Designing a nanobody against a Georgenia polyketide cyclase / dehydrase

The nanobody covered a mostly helical surface of its target, a Georgenia protein of the polyketide cyclase / dehydrase and lipid transport family. Tryptophans, valines and alanines lay there among arginines and glutamates.

Target sequence: MASRTLDLPQEWAYAVVTAVRHHGRWIPLTRVDAPARALRAGDDVVGRSALVLVDRMRVTHADPPRELRLVKTGPLLLGEVVITVRPDGPSRAVVDWAEEGVHLRGPLPRRFTAALLRPSLEAMTALALWRIDRSVRRERRRRS

Starting nanobody: EVQLVESGGGLVQAGGSLRLSCVASGITPNDIYAAWYRQPPGNERDWVATILFDETEYADSVKGRFTVSRDNAKNTLYLQMNSLEPEDTATYYCWDQLDDIWGQGTLVTVSS

Predicted complex (target, then binder):
Amino acid sequence: MASRTLDLPQEWAYAVVTAVRHHGRWIPLTRVDAPARALRAGDDVVGRSALVLVDRMRVTHADPPRELRLVKTGPLLLGEVVITVRPDGPSRAVVDWAEEGVHLRGPLPRRFTAALLRPSLEAMTALALWRIDRSVRRERRRRS
Amino acid sequence: EVQLVESGGGLVQAGGSLRLSCVASGITPNDIYAAWYRQPPGNERDWVATILFDETEYADSVKGRFTVSRDNAKNTLYLQMNSLEPEDTATYYCWDQLDDIWGQGTLVTVSS
């Protein structure tokens, strides 16, 4: 799990973090196909990482501005993505981004492949949140 | 690639209204993180409004008078300006935060 406080109201923090089509700007070697609108339960999201790795997801729960949940449906990665956004006063929000139980489909034990993936997933989500925070700070400075 | 073109500027009397358009090419309309800025004559660029999905935010000086919106089918961002004042006179720019690109600008002049 990665966690970060953004200098945005809850509603804006949720909108920015869940604009998943733009995650390719924050996560290296990543492109995301998703509806060009706010996500709703039943929406499909497809990530393509490390050139050809395909990560299919479906939105299972969308409760803006508080929570977005997706399940990974394969072909290789299975598990859940949970993004939560909590207010920290009127102008700030805490974003938690968890890749829960994410593991490889196949013959190897789930707990082993999950442990293997966890450091990489935590690093990527932390990097994404850091880049988002940096982008928000840069835009705020531009406002003068 | 990605290009932004503003239009709709012109001369308007104080108290009047004007609607600016920003047409985007190569940008997906509904998830554009976009803003309107303005540059009054002889001054620096000031932030006016920002939009992402259904979320909008406005500078205090325009709040309640200006409305930012989008038409996803036309790939177009709008700025509806009501109750215009002479201090609103500026060149108005559309800006895409994610690609960090600006349009050419459209001049709005508000006369007394």

All structures and outcomes were computed, with no experiment behind them. Residues are numbered sequentially along each chain, without an antibody numbering scheme. Every edit was made in the binder, and each design was compared with its parent sequence, the best design up to that point.

1. T50W and W95N replaced CDR2 Thr50, which touched target Trp12 and hydrogen-bonded to Arg143, and CDR3 Trp95, which lay against target Glu139 and Arg142. With these edits, the target was predicted to be held far more weakly. No reliable pose emerged; crowding at 50 or lost aromatic surface at 95 may have been responsible.

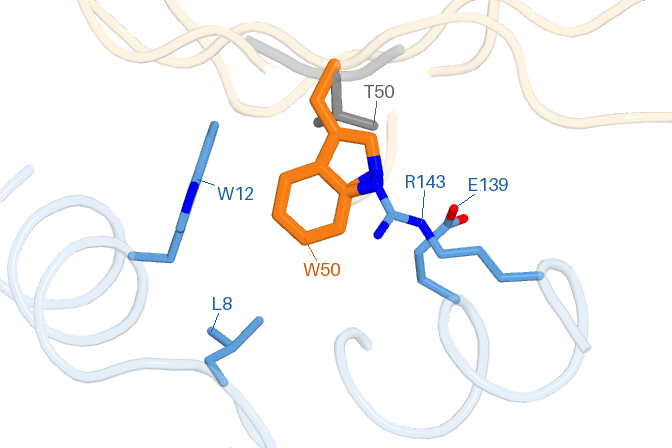
T50W (old side chain gray, new orange) is shown with target Trp12, Glu139 and Arg143 (blue). Only one of the repeated predictions is pictured each time, with dashes for its possible hydrogen bonds; the text counts only contacts that most of the models share.

2. E57D shortened CDR2 Glu57, which touched target Trp12 and formed salt bridges with Arg140 and Arg143. L98M replaced CDR3 Leu98, which rested on target His22, Arg25 and Trp26. The edits rendered the modelled binder far less sticky. Its placement was uncertain, but aspartate may have been too short to reach the arginines.

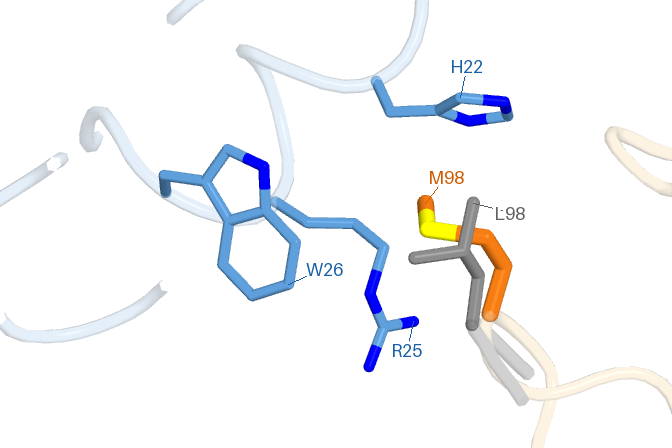
L98M is overlaid on the parent pose beside target His22, Arg25 and Trp26.

3. I51M altered CDR2 Ile51, which only grazed target Trp12, while Q97Y replaced CDR3 Gln97, which hydrogen-bonded to target Ser135 and touched Glu139. The predicted complex was much looser than that of the parent sequence. There were no dependable contacts to explain why.

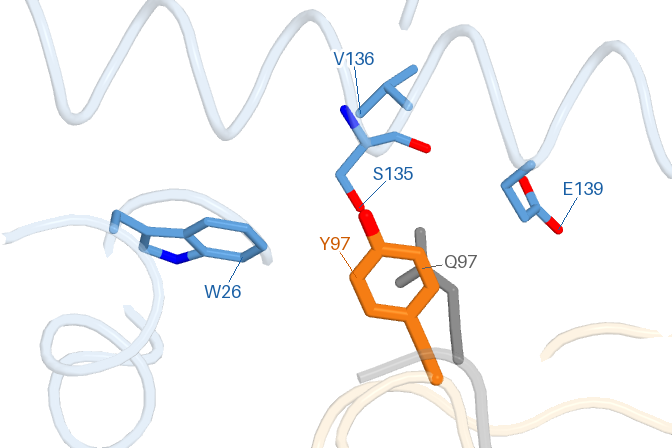
Q97Y is overlaid on the parent pose beside target Trp26, Ser135 and Glu139.

4. E55D shortened CDR2 Glu55, which lay against target Glu11 and Trp12, and D100H replaced CDR3 Asp100, which paired with target Arg142. A far weaker hold on the target was predicted. The binder could not be placed reliably; histidine, being mostly neutral, was probably a poor substitute in the salt bridge.

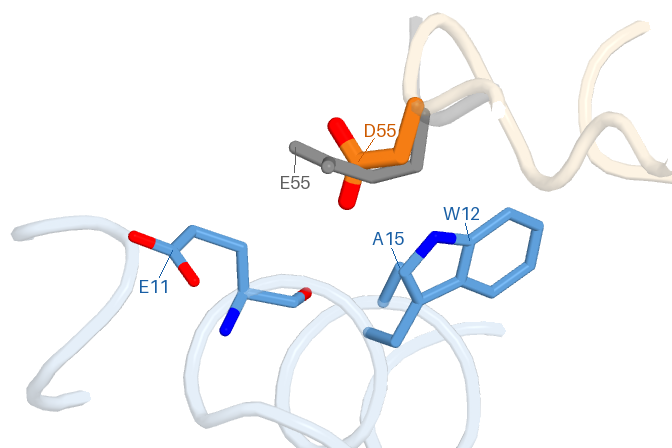
E55D is overlaid on the parent pose beside target Glu11 and Trp12.

5. E55V and Q97F put hydrophobic side chains in place of Glu55, beside target Glu11 and Trp12, and Gln97, beside target Ser135 and Glu139. They made the modelled binder less sticky. Val55 kept only Trp12, while Phe97 met target Ser135, Val136 and Glu139 without the old hydrogen bond. Binder Glu57 also lost its bridge to target Arg140, so the losses perhaps outweighed the new packing.

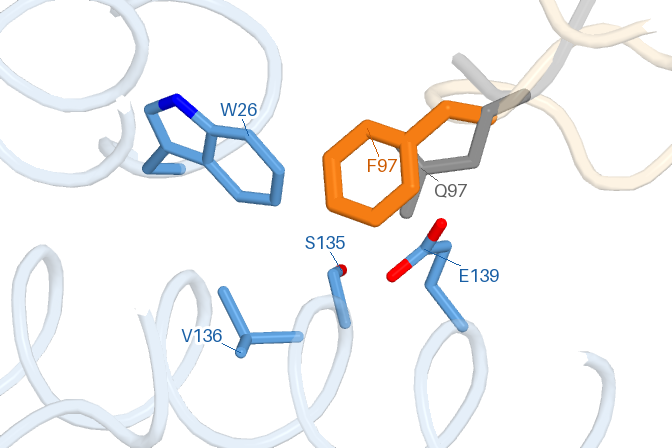
Q97F appears with target Trp26, Ser135, Val136 and Glu139.

6. L52F and F53L swapped CDR2 neighbours. Leu52 had covered target Trp12, Ala15 and Val16, and Phe53 had covered target Ala15, Ala19, Arg37 and Ala38. This variant was computed to bind far less tightly than the parent sequence, and had no trustworthy pose. Since composition was unchanged, side-chain shape probably mattered here.

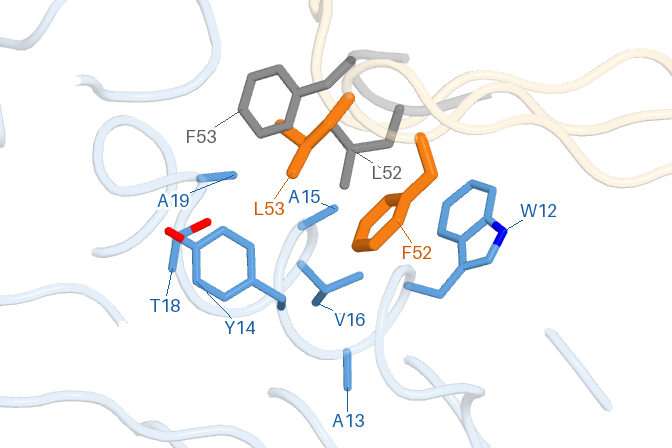
L52F and F53L are overlaid on the parent pose beside target Trp12, Ala15, Val16 and Ala19.

7. L98K placed a charge where Leu98 had met target His22, Arg25 and Trp26, and D100W removed the acid paired with target Arg142. The predicted grip was far weaker. The binder took a different pose, with Trp100 against target Glu11 and Pro64, and Lys98 near the like-charged target Arg40. A more positive CDR3 probably suited this arginine-rich surface poorly.

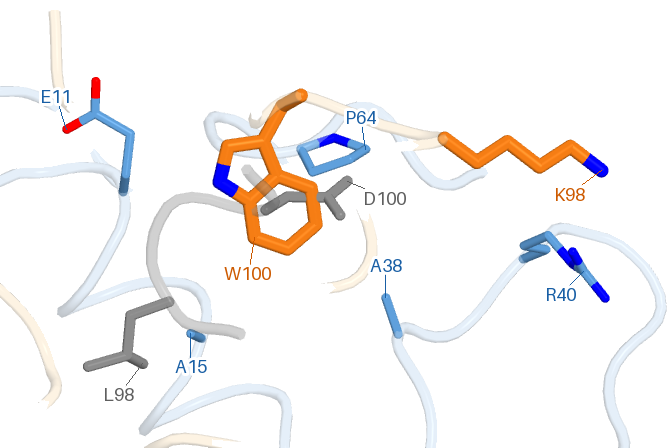
D100W and L98K appear with target Glu11, Arg40 and Pro64, with the old binder overlaid on the new pose.

8. Q97V and D99L replaced Gln97, hydrogen-bonded to target Ser135, and CDR3 Asp99, salt-bridged to target Arg25. In the prediction, they left the binder much less sticky. No pose was convincing, and neither new side chain could have supplied the old polar interaction.

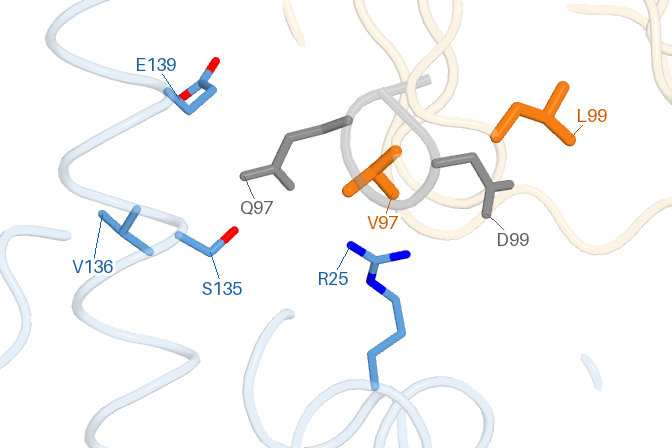
Q97V and D99L are overlaid on the parent pose beside target Arg25, Ser135 and Glu139.

9. Q97F and L98Y put rings in place of Gln97, at target Ser135 and Glu139, and Leu98, at target His22, Arg25 and Trp26. The variant was predicted to bind more tightly and became the parent sequence. Tyr98 kept the leucine's partners. Phe97 spanned target Trp26, Ser135, Val136 and Glu139, with a backbone hydrogen bond to Arg138. Broader packing apparently outweighed lost contacts with target Glu11 and Arg140, although design 5 showed that Q97F did not guarantee a gain.

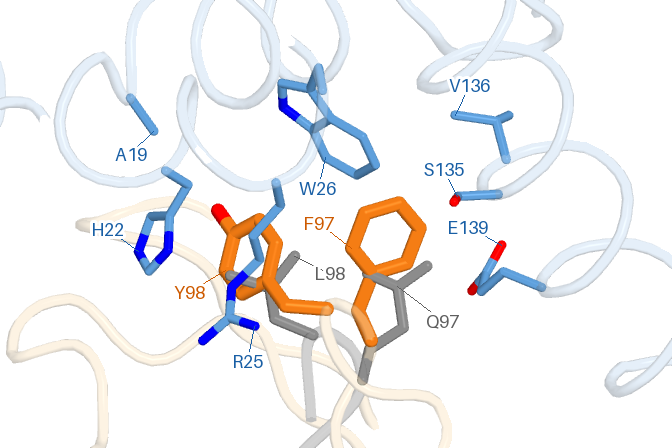
Q97F and L98Y appear with target His22, Arg25, Trp26 and Val136.

10. Y33W enlarged CDR1 Tyr33, which sat on target Trp12 and Val16, and E57Q neutralized the partner of target Arg143. The target was expected to be held far more weakly. Trp33 left Trp12 and touched target Leu8, Val16, Val136 and Glu139, while Gln57 touched Trp12 and hydrogen-bonded to Arg143. The new contacts seemingly could not replace the salt bridge and the original ring packing.

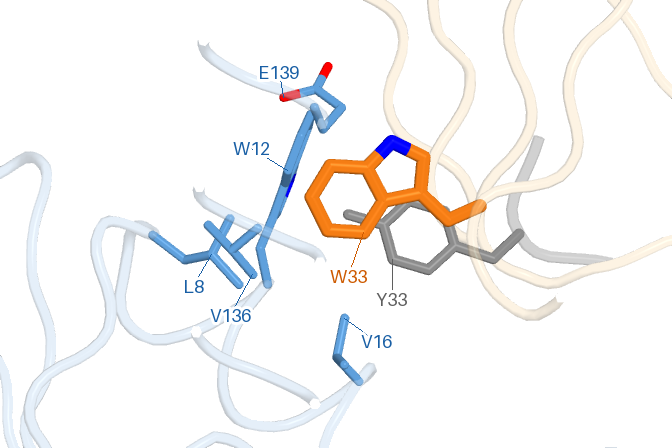
Y33W appears with target Leu8, Trp12, Val16 and Val136.

11. E55N replaced Glu55, against target Trp12, and Y98F took the hydroxyl from Tyr98, against target His22, Arg25 and Trp26. The modelled binder was about as sticky as before, and the parent sequence stayed. Asn55 still touched Trp12, and Phe98 kept His22 and Trp26, with a backbone hydrogen bond to Arg25. Neither the acid nor the hydroxyl seemed essential.

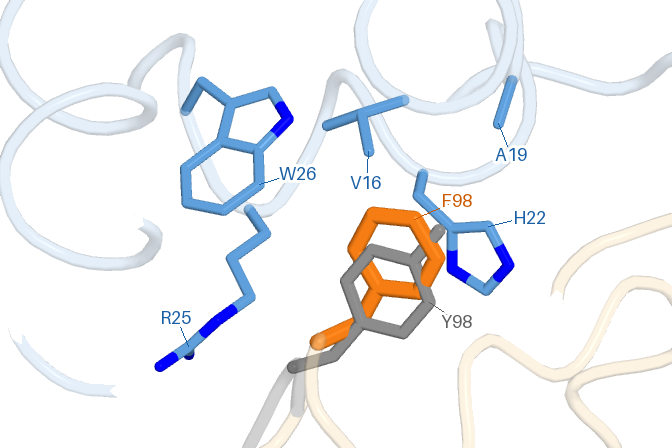
Y98F appears with target Val16, His22, Arg25 and Trp26.

12. N30S shortened CDR1 Asn30, which touched target Ala36, while Y98F again altered the ring against target His22, Arg25 and Trp26. The computed complex was less tight than that of the parent sequence. Phe98 kept those partners, but Ser30 scarcely reached Ala36. Binder Phe97 lost its backbone hydrogen bond to target Arg138, as it also had in design 11, making N30S the likelier cause.

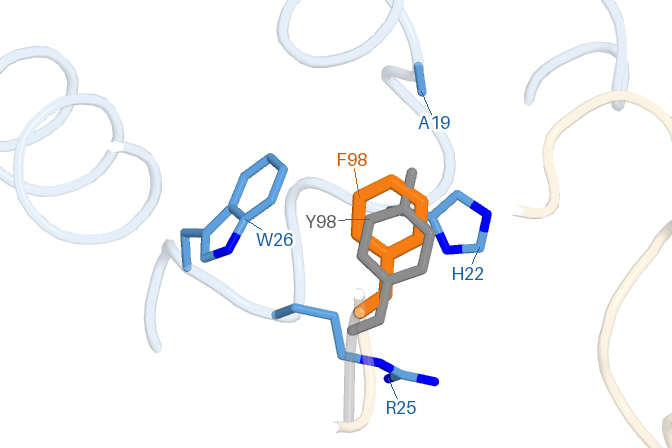
Y98F appears with target Ala19, His22, Arg25 and Trp26.

13. F97Q removed the ring spanning target Trp26, Ser135, Val136 and Glu139, and D100W replaced the aspartate that now bridged target Arg138 and Arg142. The predicted hold became far weaker. No reliable pose was found, plausibly because CDR3 gave up both packing and charge pairing.

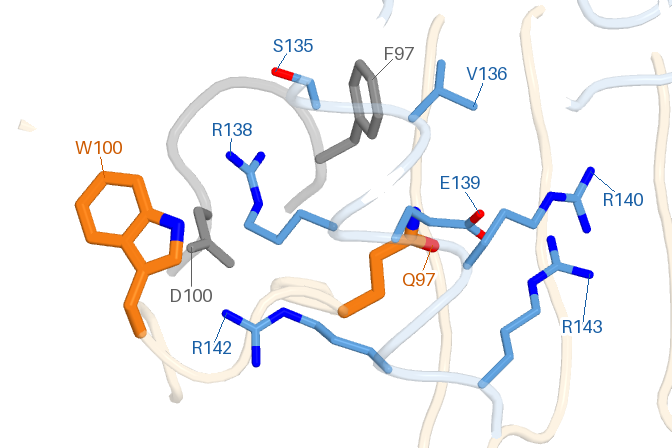
F97Q and D100W are overlaid on the parent pose beside target Val136, Arg138 and Arg142.

14. T50W and E57L replaced Thr50, which touched target Trp12 and hydrogen-bonded to Arg143, and Glu57, which was salt-bridged to that arginine. The edits rendered the modelled binder far less sticky. Its placement was doubtful, perhaps because bulky and nonpolar groups had displaced the arginine's polar partners.

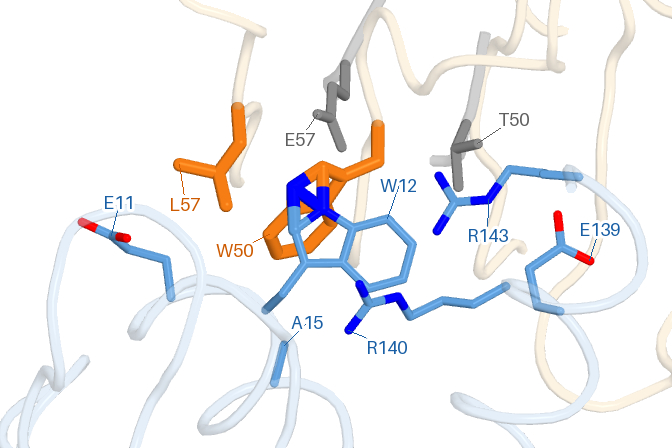
T50W and E57L appear with target Trp12, Arg140 and Arg143.

15. Y98N and D100G shrank Tyr98, against target His22, Arg25 and Trp26, and Asp100, paired with target Arg138 and Arg142. The variant was predicted to bind far less tightly than the parent sequence. Asn98 touched His22 and made a backbone hydrogen bond to Arg25 but lost Trp26, while Gly100 merely brushed Arg25. Losing both the ring and the salt bridges probably explained the drop.

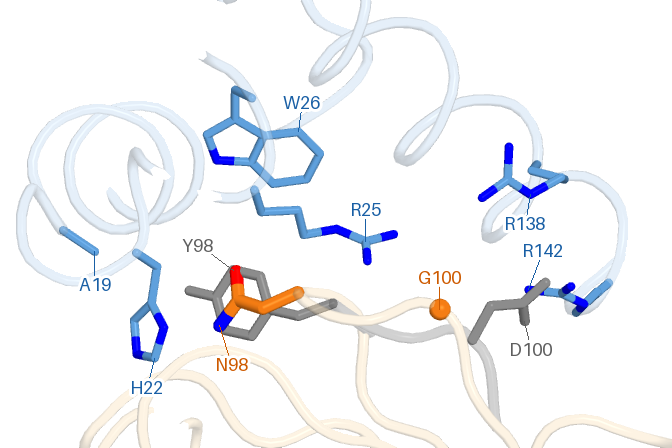
Y98N and D100G appear with target His22, Trp26, Arg138 and Arg142.

16. E55L replaced Glu55, beside target Trp12, and D99G removed the side chain salt-bridged to target Arg25. The target was predicted to be held more tightly, and both edits entered the parent sequence. Leu55 lay against target Glu11 and Trp12, while Gly99 hardly touched Arg25. Leucine may have improved packing and relieved repulsion from Glu11, or glycine may have relaxed the loop; neither edit was tested alone.

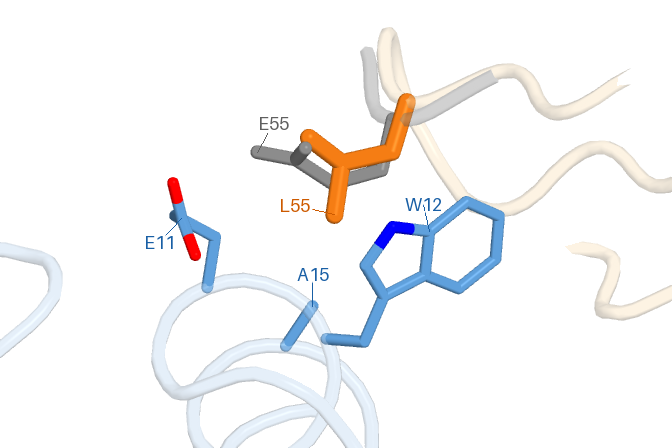
E55L appears with target Glu11, Trp12 and Ala15.

17. T28D replaced CDR1 Thr28, hydrogen-bonded to target Arg21, and L55T replaced the leucine against target Glu11 and Trp12. The edits made the modelled binder far less sticky. Asp28 formed a salt bridge with Arg21 and Thr55 kept the leucine's partners, but binder Asp31 lost a hydrogen bond to target His22 and its contact with Ala36. Binder Phe53 also traded target Ala15 for Ala36. These shifts may have cost more than the bridge returned.

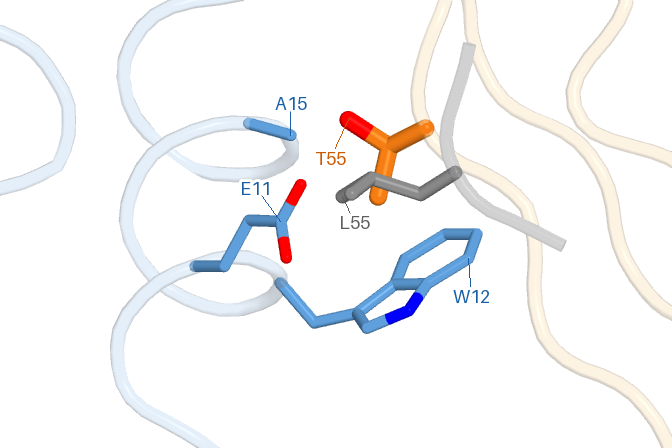
L55T appears with target Glu11, Trp12 and Ala15.

The best was design 16, which carried E55L, Q97F, L98Y and D99G. It had a confidently modelled interface and was predicted to bind far more tightly than the starting nanobody.

Final sequence: EVQLVESGGGLVQAGGSLRLSCVASGITPNDIYAAWYRQPPGNERDWVATILFDLTEYADSVKGRFTVSRDNAKNTLYLQMNSLEPEDTATYYCWDFYGDIWGQGTLVTVSS

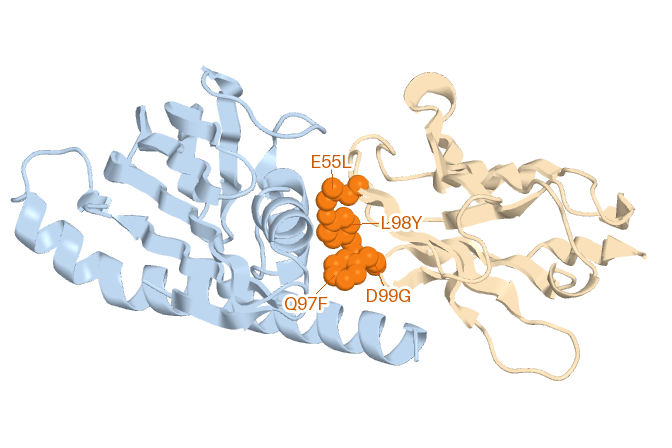
The final complex shows the target in pale blue and the binder in pale orange, with side chains changed from the start as orange spheres.

The predictions favored neighbouring aromatic rings in CDR3: Phe97 against target Val16, Trp26 and Val136, and tyrosine, or possibly phenylalanine, at 98 against target His22 and Trp26. They also favored keeping binder Tyr33, Leu52 and Phe53 over the hydrophobic patch of target Trp12, Ala15, Val16 and Ala19, and combining leucine at 55 with glycine at 99.

Facing the target's arginines, the favored designs kept Glu57 and the small, polar Thr50 for Arg143, and Asp100 for Arg138 and Arg142. Binder Asp31 paired with target Arg21 but was never edited. Salt bridges were not all equal, since the one at 99 was dispensable and a new one at 28 accompanied a large predicted loss. With the caution that edits always came in pairs, the predictions argued against replacing the acids at 57 and 100, putting tryptophan at 33 or 50, swapping 52 and 53, or placing a positive or small polar side chain at 98.